Side-chain replacements in a minibinder against flavodoxin

The target was flavodoxin from the Terrabacteria group.

Target sequence: MQVKILYTSLTGNTQEAVDVLSDALENIDAEVVAFDADDGIAADEFFSDGDAYVLASYTDGEGELPDGMLDLADDLADIDLNGLPVAVLGTGDTSYEYFCGAVDELEKLVQQAGGQLIAPSVKIEMAPDDAACAAIAQFAQTLVTQAQNLSEN

Starting binder sequence: QFFLKTARGIERLSRAQLQRRMALWRPQFKKWLEEYYPPYSDIEALSEEQLERLFQMFLQYEEEKRARRRAARASGEGRRRR

The two are predicted to dock like this:
């Protein structure tokens, strides 16, 4: 099973969360391919040839998508995911009014594009602590289980 | 094989991969044909080879659009990142 991760990170918090997720997925025998959104992968290339897809983002400013996710957002408005299995993970700061607002926006964009959200999103304050790492491990297990169920049924 | 110039280099696509990409883009590809290639906008009337050639052109058009968007962001967005 291959899980593709598209992430954007500014201060390292999201990168650390993606590293935790990748390790958790590999521990349950999933193959992980991660892409930095700043490298410019198009959404139609990203959403191809994987078994499940993860979008991982920090939240910019007043709960907005960061610049690194703007091309993805534009592409999602124009493409049809046809039920492809997606899950969302994000980092934020609870001192701001819209904690992890980028997660909420990505969920909306995925569903509007016809994608299927197959695991509850994980919202992490700052860098992952022990509780966040446990939540990411559960997210990884749910993602793999649900993706396997879709491919088998 | 089909080739697409991207920000990350040249992407090679098999015929099967091209067809899966077309499924992701079908409404926008039809709209693009209506705008830029009206005699070919009836997708059902196209041969398989015509369809694949036009869709490859469409993917290149979308890549150029992404490149212009990224260039505009870099020239206008650099101040926000400093």

All structures and outcomes described here are computational predictions, and none was measured in an experiment.

1. The replacement A23P, in the binder's first helix, was predicted to make binding much weaker than in the starting design. Ala23 had only grazed the target's Asp80 and Asn82, yet with proline the binder could not be placed reliably on the target. Proline lacks a backbone amide hydrogen and tends to kink helices, so it may have displaced the neighboring binder residues Leu24 and Trp25, which both lay against the target. The starting design remained the running best.

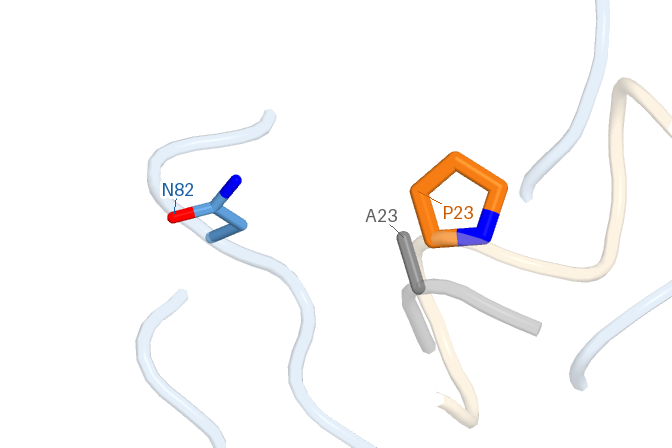
A23P near the target's Asn82, with the old side chain in gray, the new one in orange and target residues in blue. In every panel, a dashed line is a polar contact in that particular model; a bond that most other predictions lack is treated as absent in the text.

2. With R69K, in the second helix, predicted binding was essentially unchanged. Arg69 had rested against the target's Asp74 and formed a salt bridge with it, whereas Lys69 made no lasting contact. That bridge therefore seemed dispensable, perhaps because lysine preserved a positive charge near this acidic surface. The replacement was not kept.

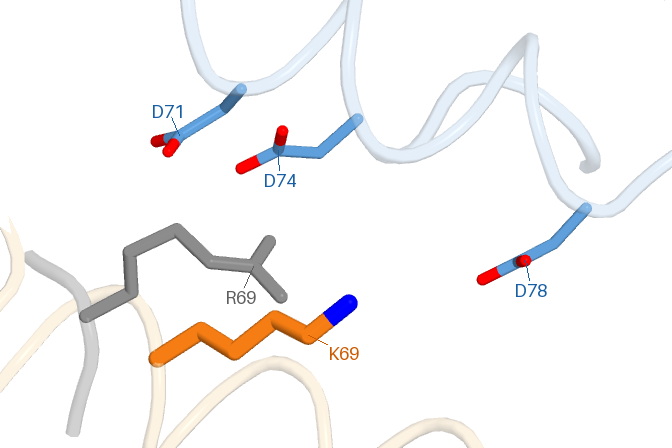
R69K with the target's Asp71, Asp74 and Asp78.

3. The design carrying L13I, in the binder's second strand, was predicted to bind much more tightly. Neither leucine nor isoleucine made persistent contact with the target, and the changes lay elsewhere. The binder's Arg20 and Arg21 came to rest against the target's Ser48, and Arg20 gained a hydrogen bond to Tyr53. Meanwhile, the binder's Arg8 and Gln28 lost their contacts with Asp39 and Asp78, respectively. Isoleucine branches at the beta carbon and suits strands well, so it may have steadied the fold and adjusted how the first helix met the target. This design became the running best.

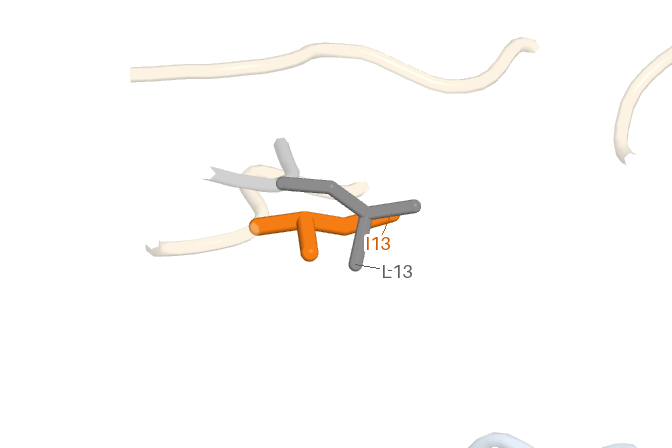
L13I, with no target residue close enough to be drawn.

4. L24V, in the first helix, was computed to be strongly unfavorable. Leu24 had nestled among the target's Asp44, Phe47 and Leu81 while its backbone hydrogen-bonded to that of Asp80. With valine, no dependable binding arrangement emerged. Valine is also hydrophobic, but it is shorter and less suited to a helix, and it probably could not reach as far into this partly nonpolar site. Leu24 was retained.

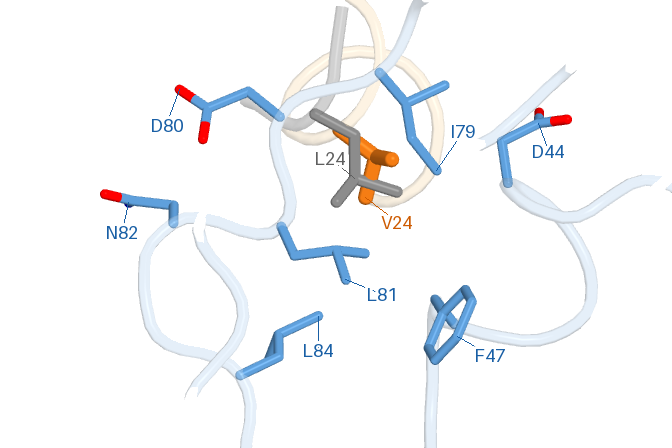
L24V amid the target's Asp44, Phe47, Ile79, Asp80, Leu81 and Leu84.

5. The loop replacement R8H left predicted binding about the same. Arg8 had lain against the target's Gly40 and Ile41 and formed a salt bridge with Glu45. His8 instead hydrogen-bonded to the backbone of Asp39, and the binder's Leu24 gained contact with Ile79. Either the new interactions offset the lost ones or this loop contributed little. The running best did not change.

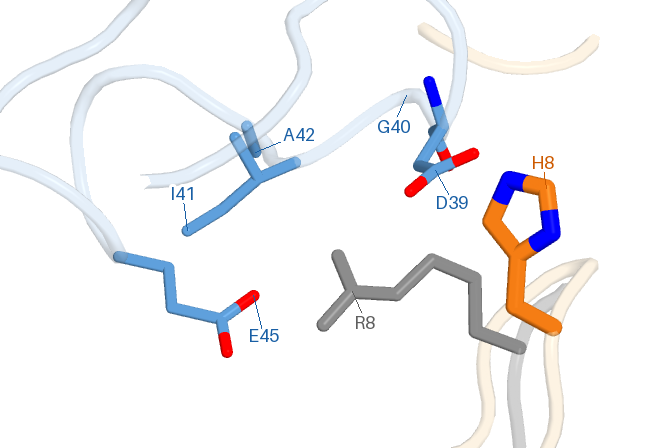
R8H beside the target's Asp39, Gly40, Ile41 and Glu45.

6. After R20E, in the first helix, the binder was predicted to bind more weakly. Arg20 had touched the target's Ser48 and hydrogen-bonded to Tyr53. Glu20 still reached Ser48, but it lost the hydrogen bond and brought a negative charge close to Asp49, a likely source of repulsion. The binder's Arg21, Arg69 and Arg70 also lost interactions with Ser48, Asp78 and Gly40, respectively. Renewed contacts from Arg8 to the target's Asp39 and from Gln28 to Asp78 apparently did not compensate, and Arg20 was kept.

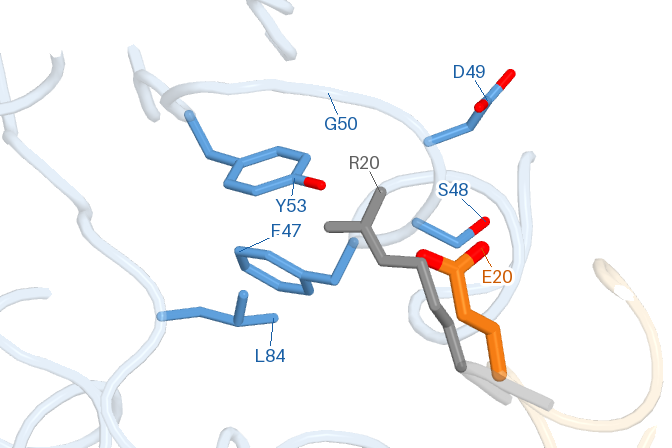
R20E with the target's Phe47, Ser48, Asp49, Gly50 and Tyr53.

7. E62Q, in the second helix, was computed to be unfavorable. Glu62 had sat near the like-charged Asp78 of the target, whereas neutral Gln62 had no stable target contact. The binder's Arg8 and Gln28 again recovered their contacts with Asp39 and Asp78. Removing an apparent repulsion would ordinarily help, so the contacts did not explain the outcome. Glutamate may have supported the binder's own arginine-rich helix, and it stayed in the running best.

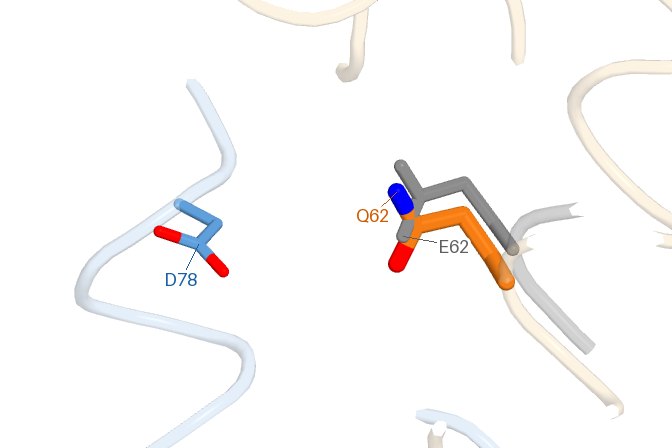
E62Q near the target's Asp78.

8. The design with R70I, also in the second helix, was predicted to bind more tightly. Arg70 had formed salt bridges with the target's Asp71 and Asp75, lain against Gly40 and Asp71, and hydrogen-bonded to the Gly40 backbone. Ile70 merely brushed Asp71. The binder's Arg66 gained contact with Asp75, while Arg69 lost a salt bridge to Asp78. The lost interactions did not account for an improvement, although thinning a crowded row of arginines may have let Arg66 settle better. This design, carrying L13I and R70I, became the running best.

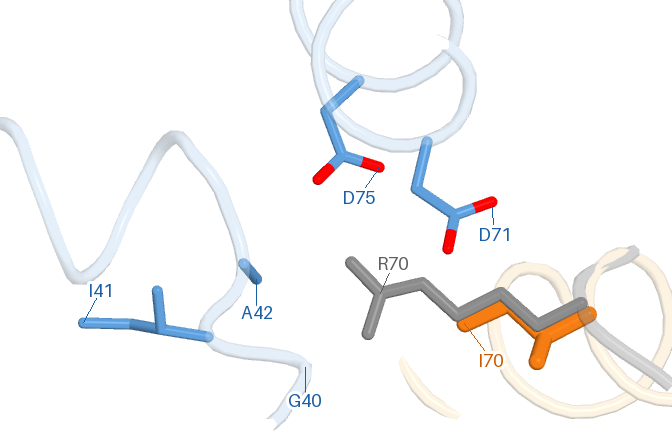
R70I with the target's Gly40, Ala42, Asp71 and Asp75.

9. Much weaker binding was predicted for Q17M, in the first helix. Gln17 had leaned on the target's Ser48 and hydrogen-bonded to Asp49, but Met17 only skimmed these residues. The binder's Arg20 also lost a hydrogen bond to the Gly50 backbone, though Arg66 gained one to the backbone of Ile41. Methionine is similar in length to glutamine but has no side-chain donor, which suggested that this polar loop of the target needed a hydrogen-bonding partner. The replacement was discarded.

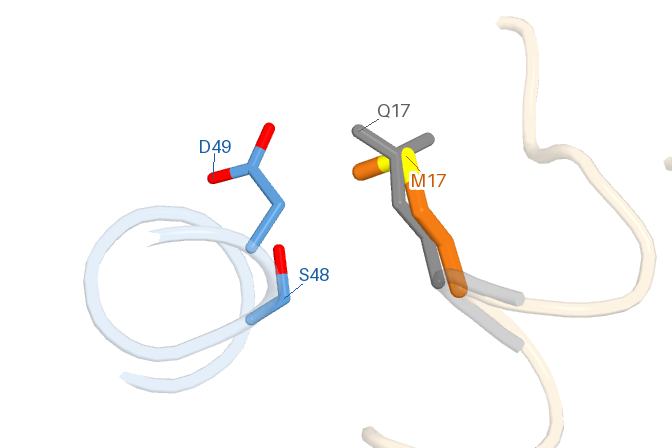
Q17M beside the target's Ser48 and Asp49.

10. With W25F, in the first helix, the design was predicted to bind more weakly. Phe25 preserved the contacts of Trp25 with the target's Asp44, Asp78 and Ile79, but not its hydrogen bond to Asp44. Contacts gained with Asp78, by the binder's Gln28 and through a salt bridge from Lys65, did not make up the difference. The indole NH, and perhaps the larger ring, thus appeared to add something that a phenyl group could not. Trp25 was retained.

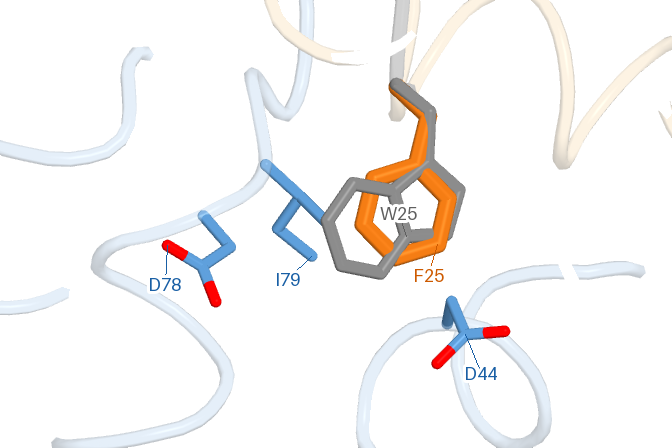
W25F against the target's Asp44, Asp78 and Ile79.

11. R8K, in the binder's loop, made no appreciable difference to predicted binding. In the running best, Arg8 hydrogen-bonded to the backbone of the target's Asp39 and touched Gly40. Lys8 kept the hydrogen bond but not the Gly40 contact, and the binder's Arg20 drew away from Asp49. Together with the histidine design, this suggested a tolerant position where several hydrogen-bond donors could serve. The running best kept its arginine.

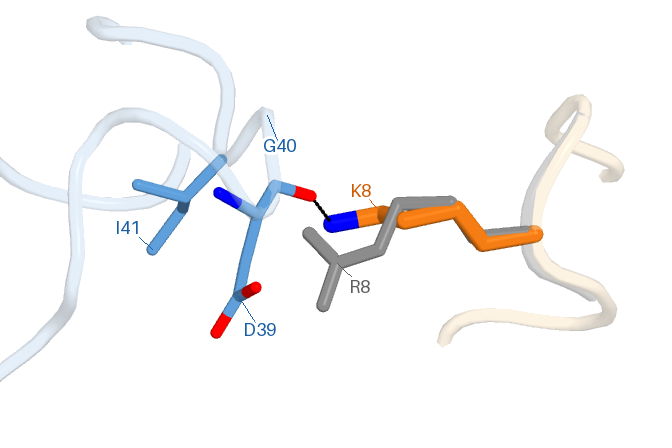
R8K with the target's Asp39, Gly40 and Ile41.

12. The replacement E11K, in the second strand, was computed to be highly unfavorable. Glu11 had lain against the target's Glu45 despite their like charges, so lysine might have been expected to form a salt bridge. Instead, the predicted placement of the binder became uncertain, a result the contacts did not explain. One possibility was that Glu11 helped organize nearby basic residues within the binder. It was left in place.

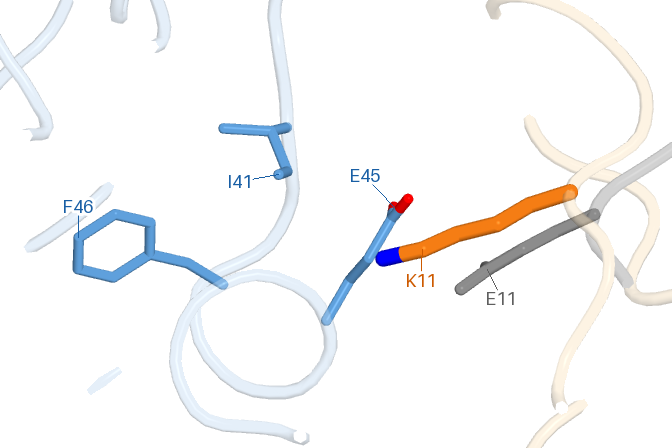
E11K laid onto the earlier design's pose, near the target's Ile41, Glu45 and Phe46.

13. The R21N design, altered in the first helix, was predicted to bind far more weakly. Arg21 had stretched across the target's Asp44, Glu45 and Ser48 and formed a salt bridge with Asp44. With asparagine, the complex had no well-defined arrangement. A short, neutral side chain could presumably neither cover this surface nor pair with its charge, and the replacement was not carried forward.

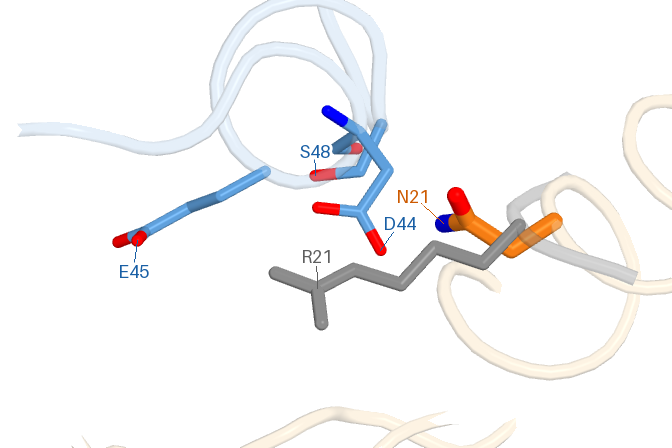
R21N laid onto the earlier design's pose, with the target's Asp44, Glu45 and Ser48.

14. For R69Y, in the second helix, the computed effect was markedly unfavorable. Arg69 had formed salt bridges with the target's Asp74 and Asp75, whereas Tyr69 lay against Asp74 and hydrogen-bonded to it. The binder's terminal Arg82 gained interactions with Asp74 and Asp78, but Arg20 lost its hold on Asp49 and the Gly50 backbone. Because lysine had been tolerated here without a salt bridge, albeit before R70I, the cost more plausibly came from losing the positive charge or introducing a bulky ring. Arg69 was kept.

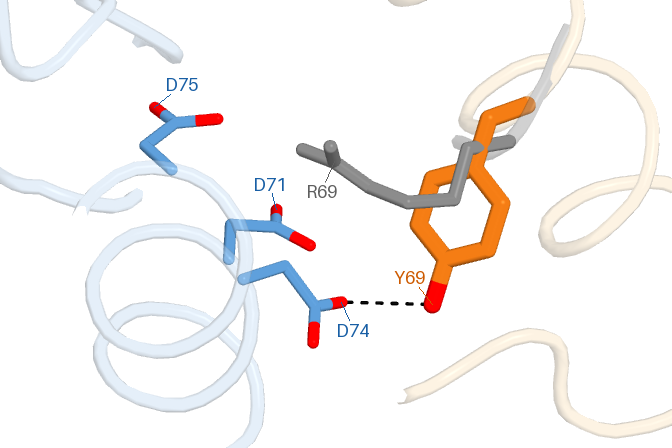
R69Y with the target's Asp71, Asp74 and Asp75.

15. R21K, in the first helix, was predicted to weaken binding greatly. Lys21 maintained the contact and salt bridge with the target's Asp44 but no longer reached Glu45 or Ser48. The binder's Arg8 lost contact with Gly40, Glu11 lost contact with Glu45, and Gln17 lost its hydrogen bond to Asp49, while Gln28 regained Asp78. Charge alone was apparently insufficient. Taken with the asparagine design, this pointed to a need for arginine's reach and broad guanidinium group. The running best was unchanged.

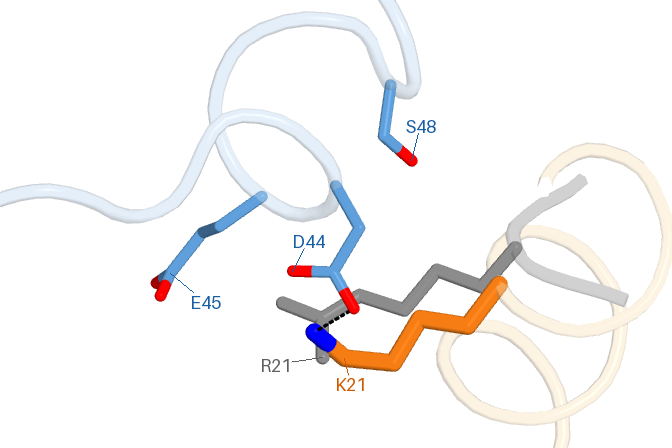
R21K beside the target's Asp44, Glu45 and Ser48.

16. With L24D, in the first helix, the binder was predicted to bind much more weakly. Leu24 had fitted against the target's Asp44, Phe47, Ile79 and Leu81, with a backbone hydrogen bond to Asp80. The aspartate design could not be positioned with any certainty. Like valine, aspartate was probably too short to fill the site, and it would also have put a negative charge among nonpolar groups and next to Asp44. Leu24 was retained.

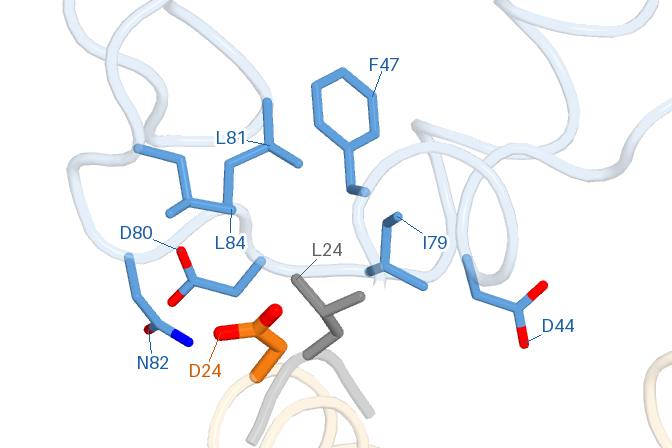
L24D laid onto the earlier design's pose, amid the target's Asp44, Phe47, Ile79, Asp80 and Leu81.

The best design overall was design 8, which carried L13I and R70I. It was predicted to bind much more tightly than the starting design, and its interface was modelled with confidence.

Final binder sequence: QFFLKTARGIERISRAQLQRRMALWRPQFKKWLEEYYPPYSDIEALSEEQLERLFQMFLQYEEEKRARRIAARASGEGRRRR

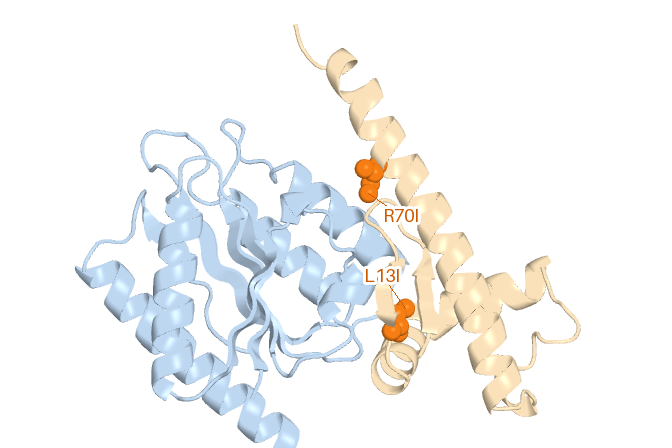
The final complex, with the target in pale blue, the binder in pale orange and the side chains changed by L13I and R70I as orange spheres.

Against this acidic target, the predictions favored an interface anchored by the binder's first helix. They called for leucine at position 24 to fill the site at the target's Phe47, Ile79 and Leu81, arginine at 21 to span Asp44, Glu45 and Ser48, and tryptophan at 25 to cover Asp78 and Ile79 while hydrogen-bonding to Asp44. Hydrogen-bond donors, glutamine at 17 and arginine at 20, suited the stretch from the target's Phe47 to Tyr53. On the second helix, the binder's Arg66, Arg69 and Arg73 paired with the patch formed by Asp71, Asp74 and Asp75, although only position 69 was varied, and it accepted lysine. Isoleucine was preferred at binder positions 13 and 70 despite little or no target contact, and position 8 tolerated histidine or lysine.

The predictions argued against proline at binder position 23, shorter side chains at 21 or 24, negative charge at 20, loss of the donor at 17 or 25, and tyrosine at 69. They also disfavored the replacements tried for the binder's Glu11 and Glu62, so a more positive binder was not necessarily predicted to bind more tightly.